# Shaping a minibinder for phosphoribosyl-AMP cyclohydrolase

The target was phosphoribosyl-AMP cyclohydrolase, an enzyme of histidine biosynthesis.

Target sequence: MSFPELKFDEKGLIPAVIQEIDTKEVLMVAYMDNEALKRTIESGFTHFWSRSRRTYWKKGETSGNVQEVKEIYYDCDADTLLIMVKQHGKGACHTGNRTCFFRKIEIMRVS

The binder was a helical miniprotein of 67 residues.

Starting sequence: NAAERQDLQNEIQFAIAMRRTKDGKITVKDLREVISMFKKNPGKYSKKYIKIMKKQLEIQKAKDALQ

This is the structural model for those sequences.
């Protein structure tokens, strides 16, 4: 359905998985409330809700590492978003890395 | 509450339709779908949204007729 009814959690938030459209790298996960999602849709650039700052923020607004929205998907329960983006600038992580997922938990040892 | 949740759902649905319109990717099918959703699940602003979407529907029908 092109116009979904989304299931926000009890705090009015929905998690969004951000994935790069060309490389398919998963870049980051963050939360949106209704207004952040509205701003994302209207502007074509990702906006998130910061619980600690109690405000909306446009990803990469200061750094130039903005995320241009290409596609938005929702999961089968309508409680999680997948947002395909063109990642501009150096990357999605404040640490300077391309993706926020660069540290590995070693579960199995290679003999 | 339920009424506030419905208002927020309508707002997102409207934002999607408006973005597709701005990008030139809205279809007659899309506009009929979203108008139907606003009628089925009305909120505080659904009359306003329906009025706007019906105007866009006529514009899109005219564009399609020129093809």
């Amino acid at each position: 359905m092109s116009f979904p009814e989304l299931k926000f959690d009890e705090k009015g938030l929905i998690p969004a998985v951000i994935q790069e459209i060309d490389t398919k790298e998963v870049l980051m996960v963050a939360y949106m409330d209704n207004e952040a999602l509205k701003r994302t849709i209207e502007s074509g650039f990702t906006h998130f809700w910061s619980r600690s700052r109690r405000t909306y923020w446009k990803k990469g607004e200061t750094s130039g590492n903005v995320q241009e929205v290409k596609e938005i998907y929702y999961d089968c329960d309508a409680d999680t978003l997948l947002i395909m983006v063109k990642q501009h600038g150096k990357g999605a992580c404040h640490t300077g890395n391309r993706t926020c997922f660069f540290r590995k938990i070693e579960i199995m040892r290679v003999s | 509450n339920a009424a506030e949740r419905q208002d927020l759902q309508n707002e997102i649905q409207f934002a999607i339709a408006m973005r597709r319109t701005k990008d030139g990717k809205i279809t007659v099918k899309d506009l009929r779908e979203v108008i139907s959703m606003f009628k089925k699940n009305p909120g505080k602003y659904s009359k306003k949204y329906i009025k706007i979407m019906k105007k866009q529907l006529e514009i899109q029908k005219a564009k399609d007729a020129l093809q």

The site combined the target's N-terminal loop, including M1, F3, P4, E5 and F8, with a helical stretch from N34 to S43. The binder's first helix lay across both parts, and its second helix met the loop. Each candidate was made from the best design so far and compared with it. All structures and outcomes described here were computed predictions, untested by experiment.

## Candidate 1: Q9W and E33T

In the binder's first helix, Q9 touched target E5 and L6 and hydrogen-bonded to the L6 backbone. In the second, E33 bonded to the backbone of target S2 and rested against F3.

The double mutant was predicted to bind far more weakly and was discarded. It could not be placed reliably on the target, and neither mutation could be singled out as the cause.

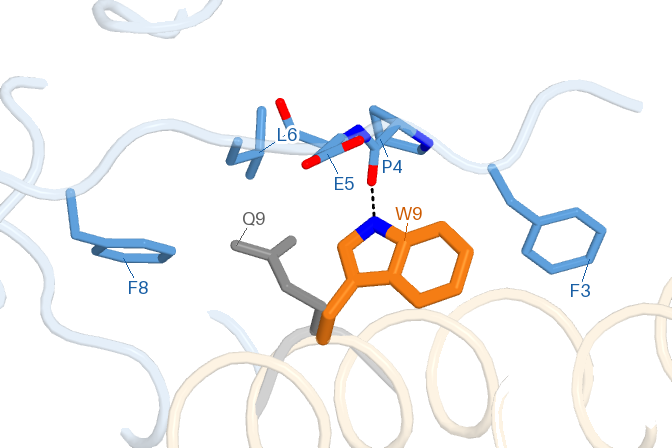
Q9W near target F3, P4, E5, L6 and F8, with the old side chain gray, the new one orange and target residues blue. Each close-up shows one of several predicted models, with close polar atoms joined by dashes; the description keeps to bonds found in a majority of the models.

## Candidate 2: R19F

Binder R19, in the first helix, lay against target I41 and hydrogen-bonded to the backbone of I41, E42 and S43.

Phenylalanine made a far poorer predicted binder, with no dependable bound arrangement. Arginine can donate hydrogen bonds to the exposed carbonyls at the end of a helix, and the ring's inability to do so probably mattered. R19 stayed.

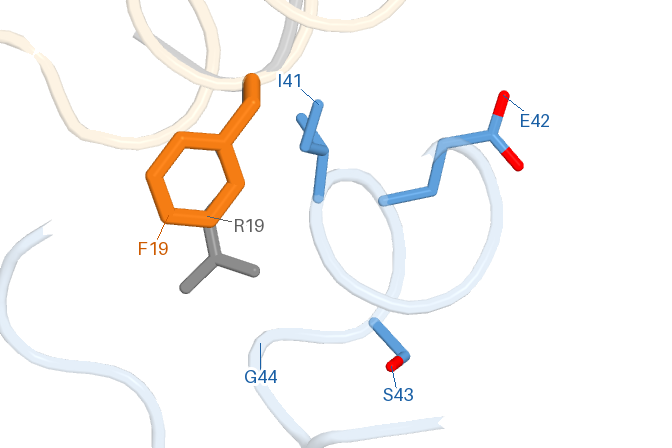
R19F, overlaid on the earlier design's pose, beside target I41, E42, S43 and G44.

## Candidate 3: M37F

From the binder's second helix, M37 contacted target M1 and F3.

This candidate was predicted to bind more tightly and became the best design so far. F37 touched only F3, suggesting that one aromatic ring suited another better than flexible methionine did. The first helix also adjusted: binder A15 reached target I41, I16 exchanged F3 for M1, and L8 gained a backbone hydrogen bond with N34, while Q9 let go of L6.

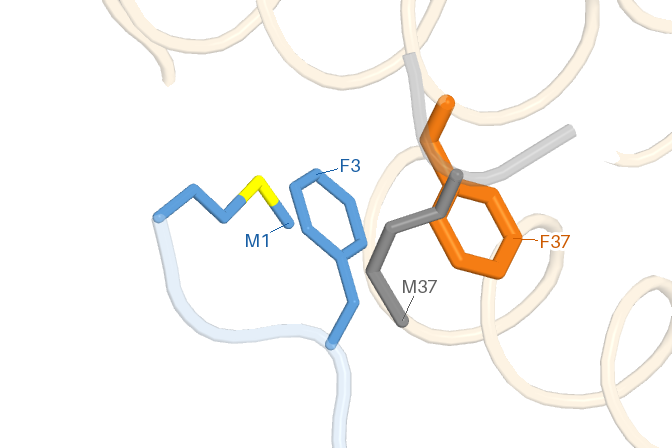
M37F with target M1 and F3.

## Candidate 4: F37Y

This mutation added a hydroxyl to binder F37, the ring resting against target F3.

The result was a poorer predicted binder, so phenylalanine was kept. Y37 still met F3, but binder Q9 lost contact with target E5, and Q13 lost its hydrogen bond to the P4 backbone. A polar hydroxyl may have been costly to accommodate in this nonpolar contact.

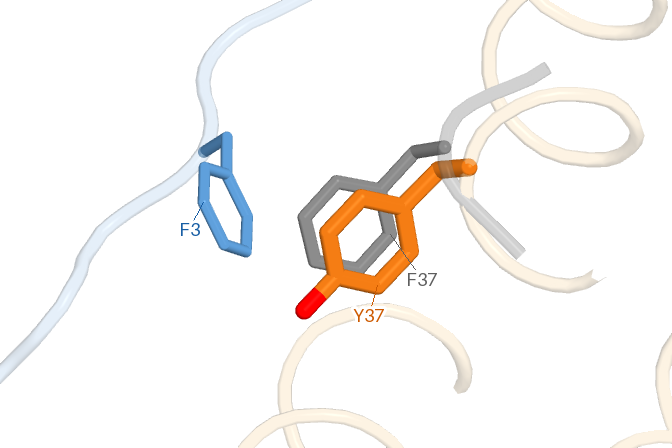
F37Y next to target F3.

## Candidate 5: A15T and A17K

Both alanines belonged to the binder's first helix. A15 sat against target I41, while A17 only grazed M1.

Predicted binding was much weaker, and the pair was dropped. No trustworthy complex emerged. Branched threonine could have crowded I41, or lysine could have brought bulk and charge too near the loop, but their effects were not separated.

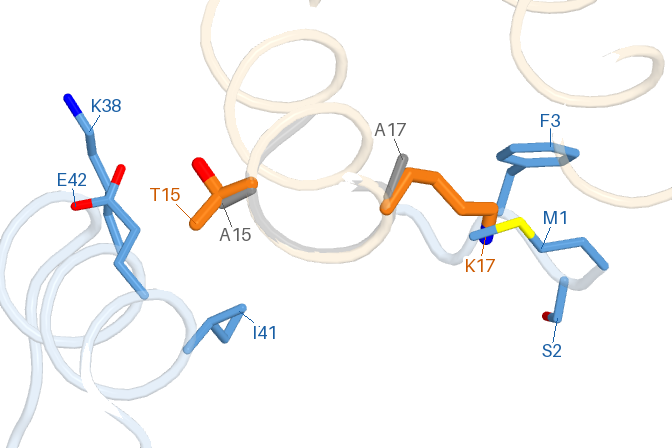
A15T and A17K, superimposed on the earlier design's pose, with target M1, F3, K38 and I41 among the residues shown.

## Candidate 6: Q9W

Tryptophan now replaced binder Q9 with no accompanying mutation. At this stage the glutamine touched target E5 and hydrogen-bonded to the P4 backbone.

The candidate was predicted to bind more weakly and was set aside. W9 spread over target F3 through L6 and bonded to the F3 and P4 backbone, but binder A15 parted from target I41. The large ring may have gained its hold on the loop at the expense of the fit farther along the helix.

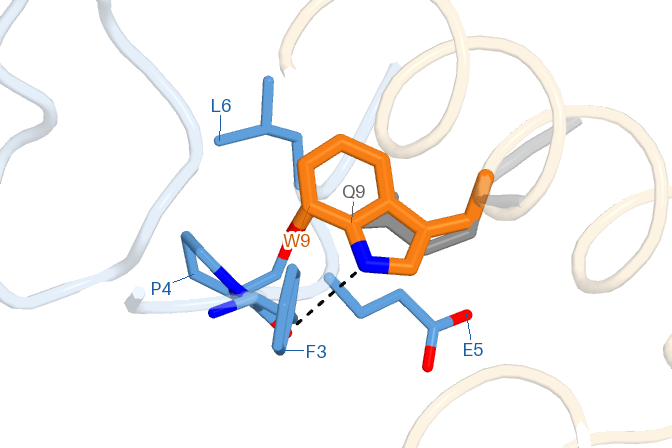
Q9W alongside target F3, P4, E5 and L6.

## Candidate 7: K22Y

Binder K22, late in the first helix, made only glancing contact with target E42.

Tyrosine gave a far poorer predicted binder and was rejected. Y22 found no lasting partner. Elsewhere, binder E33 and V34 left target F3 and Q13 lost its bond to P4, although R5 gained a salt bridge to target E5 and I12 reached F3. The local contacts did not explain so broad a rearrangement.

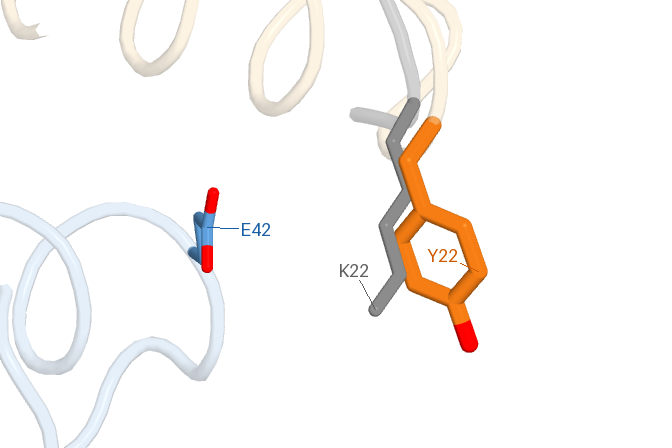
K22Y near target E42.

## Candidate 8: L8A and I16P

Binder L8 met target N34 through packing and a backbone hydrogen bond. I16, in the middle of the same helix, touched target M1 and I41.

Together the mutations were predicted to weaken binding greatly, and neither was kept. The binder's placement became uncertain. Proline lacks the amide hydrogen needed within a helix and was a plausible cause, though shortening L8 could also have contributed.

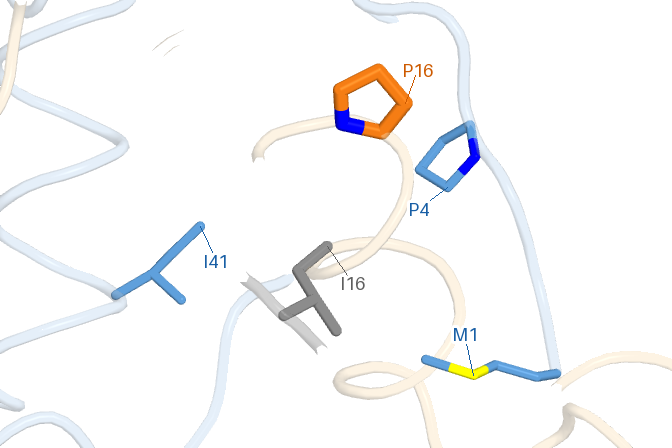
I16P, laid over the earlier design's pose, with target M1, P4 and I41.

## Candidate 9: I12T

In the binder's first helix, I12 nestled against N34, L37 and K38 of the target helix.

The threonine variant was predicted to bind far more weakly and had no reliable docked position. Threonine is branched like isoleucine but smaller and polar, so this patch probably required hydrophobic bulk. I12 was retained.

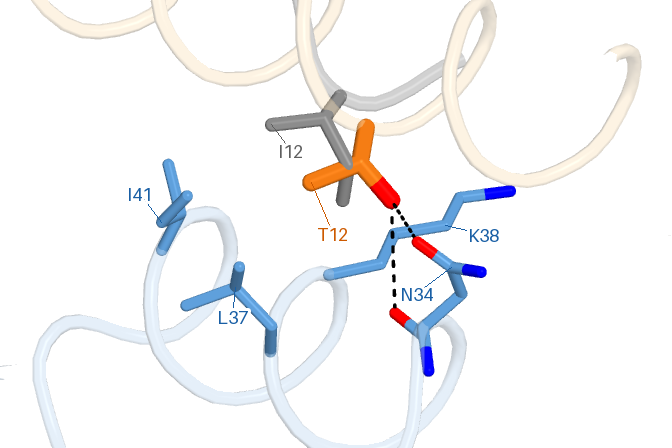
I12T among target N34, L37, K38 and I41.

## Candidate 10: Q13I

The neighboring binder residue, Q13, leaned on target F3 and hydrogen-bonded to the P4 backbone.

Isoleucine produced a better predicted binder and was carried forward with F37. I13 gave up the hydrogen bond but kept the F3 contact, while binder I16 gained target P4 and V34 gained M1. A nonpolar neighbor for F3 was apparently worth more than the polar bond it replaced.

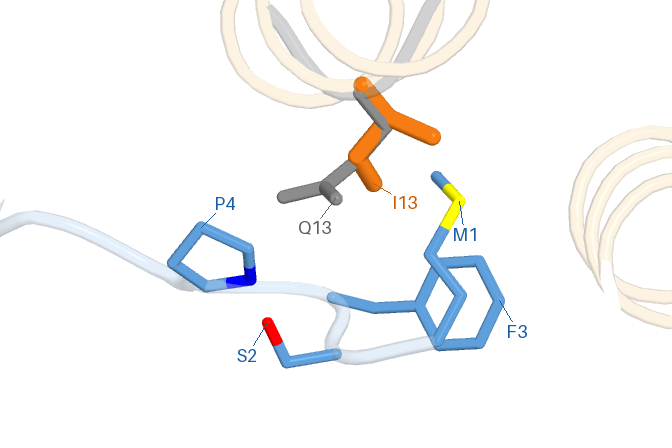
Q13I beside target M1, S2, F3 and P4.

## Candidate 11: L8T and V34M

Binder L8 still lay against target N34 with its backbone hydrogen bond, and V34, in the second helix, touched target M1 and F3.

This pair was a much poorer predicted binder and was abandoned. T8 touched target F8 and N34 without the hydrogen bond, and M34 kept only M1. Binder I12 lost target K38, and I16 lost M1 and P4, despite new contacts for A15 and R19. Either mutation might have shifted the binder's seating.

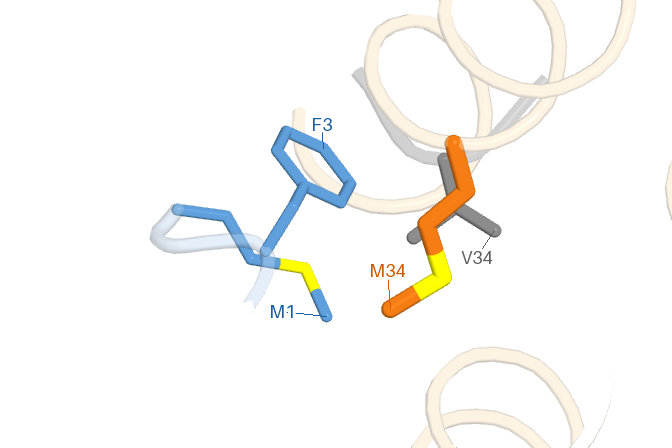
V34M with target M1 and F3.

## Candidate 12: R19K

In the best design so far, binder R19 rested on target I41 and hydrogen-bonded to the backbone of E42 and S43.

With lysine, the design was predicted to bind more weakly, so arginine remained. K19 preserved the I41 contact but not the hydrogen bonds, while binder I13 picked up target P4. Positive charge alone seemed insufficient without the reach and geometry of arginine's guanidinium group.

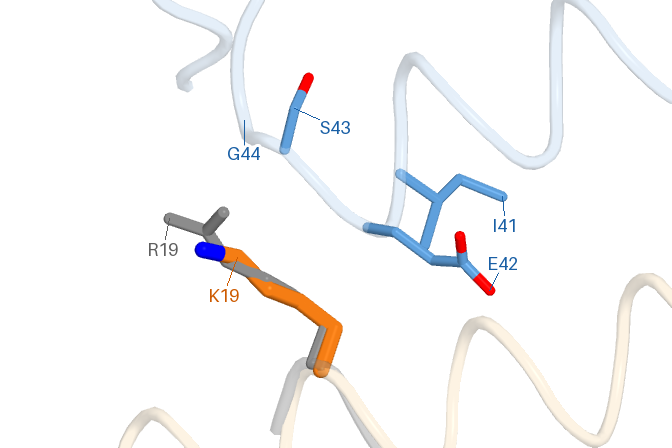
R19K near target I41, E42, S43 and G44.

## Candidate 13: L8M and I59K

Binder L8 had target N34 as its only partner. I59, in the third helix, had no persistent contact with the target.

The combination was predicted to bind more tightly, and both mutations joined the best design so far. M8 preserved the N34 interactions and also reached target F8, while K59 remained off the interface. Flexible methionine may have fitted better, but T8 had also reached F8 in a poorer candidate, and an indirect benefit from K59 could not be excluded.

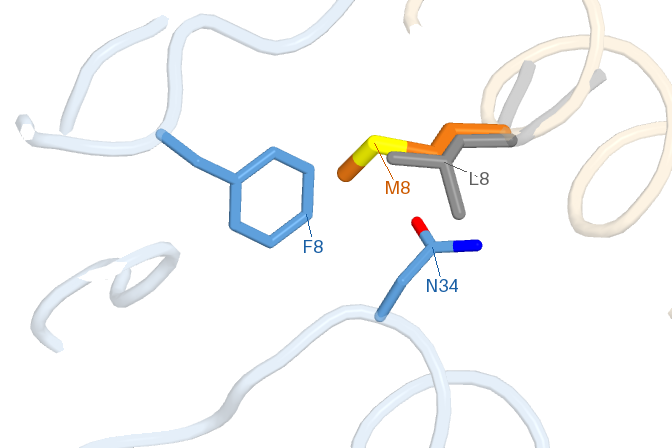
L8M with target F8 and N34.

## Candidate 14: R19Q

Neutral glutamine replaced binder R19, which still contacted target I41 and bonded to the E42 and S43 backbone.

A far poorer predicted binder resulted, and R19 was kept. Q19 touched I41 without making the backbone bonds, and binder A15 lost its own I41 contact. Glutamine can donate hydrogen bonds, but it was probably too short here, and it lacked the charge that complements a helix's C-terminal end.

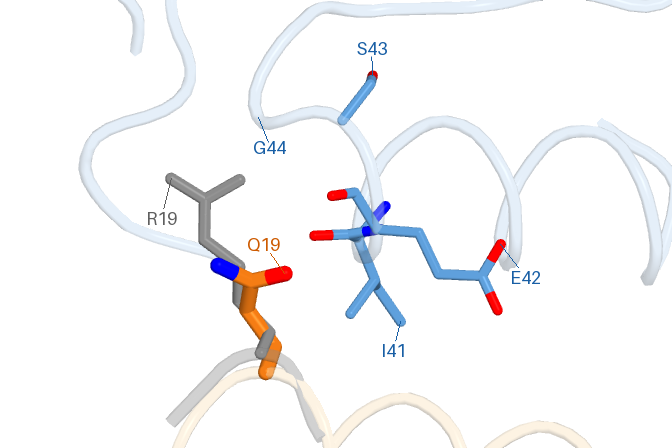
R19Q alongside target I41, E42, S43 and G44.

## Candidate 15: F37Y

Binder F37, still against target F3, was changed to tyrosine in a design that now carried M8, I13 and K59.

Once again the variant was predicted to bind more weakly and was not adopted. Y37 held the F3 contact, but binder Q9 lost its bond to the F3 backbone and its packing against P4. The same outcome in different backgrounds suggested that the hydroxyl itself was unfavorable.

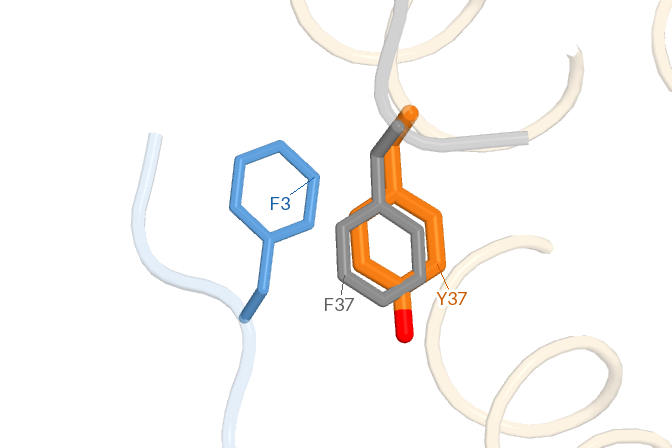
F37Y beside target F3.

## Candidate 16: M8W and Q9I

Binder M8 contacted target F8 and N34, with a backbone hydrogen bond to the latter. Q9 touched target P4 and E5 and bonded to the F3 and P4 backbone.

The double mutant was predicted to bind far more weakly and was discarded. W8 added target G12 and I9 touched only E5, with neither position keeping its hydrogen bonds. Bonds from binder R19, D30 and E33 also rearranged. Excess bulk and lost polar contacts were both plausible causes.

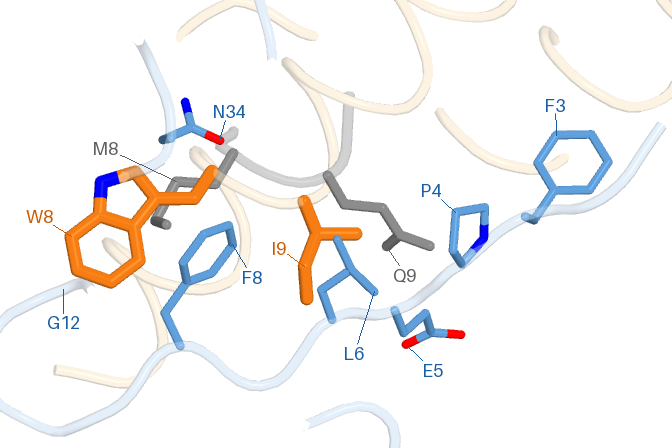
M8W and Q9I with target F3, P4, E5, L6, F8, G12 and N34.

## Candidate 17: F37M

This mutation returned binder F37, the partner of target F3, to its original methionine.

The reversion was a far poorer predicted binder, so F37 stayed. M37 still touched F3, as binder I16 now did, but Q9 no longer packed against target P4, nor E11 against K38. The ring appeared to help seat the wider interface.

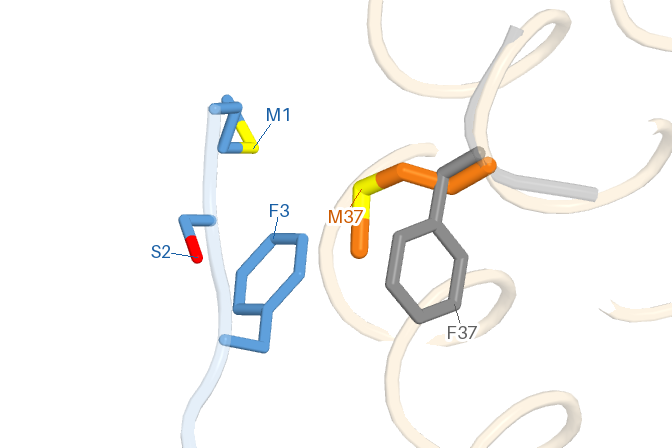
F37M near target M1, S2 and F3.

## The resulting design

The best design overall was candidate 13, carrying L8M, Q13I, M37F and I59K. It was predicted to bind far more tightly than the starting design, and its interface was modelled with confidence.

Final sequence: NAAERQDMQNEIIFAIAMRRTKDGKITVKDLREVISFFKKNPGKYSKKYIKIMKKQLEKQKAKDALQ

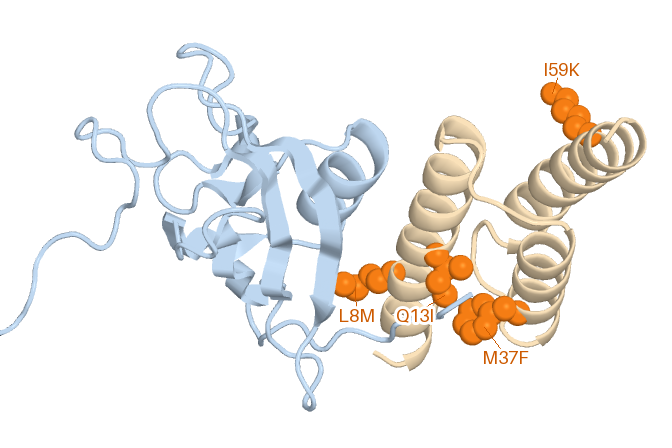
The whole final complex, with the target pale blue, the binder pale orange and side chains that differ from the start as orange spheres.

## What this target wanted from a binder

The predictions favored a largely nonpolar surface around the target's N-terminal loop. Binder I13, V34 and F37 gathered around target F3, with isoleucine preferred to glutamine at position 13 and phenylalanine to methionine or tyrosine at 37. Along the target helix, they favored hydrophobic I12 against N34, L37 and K38, and arginine at binder position 19 to reach the E42 and S43 backbone.

Binder Q9 supplied hydrogen bonds to the loop backbone, and E11, which was never varied, formed a salt bridge with target K38. Small A15 and hydrophobic I16 covered target I41, and flexible M8 spanned F8 and N34, although these binder positions were changed only in pairs of mutations.

The predictions disfavored replacing R19, adding a hydroxyl at positions 12 or 37, and placing tryptophan at 9 or tyrosine at 22. Proline within the first helix was also suspect. Touching more of the target did not by itself improve predicted binding; the better designs added nonpolar contact while keeping their hold on both the loop and the helix.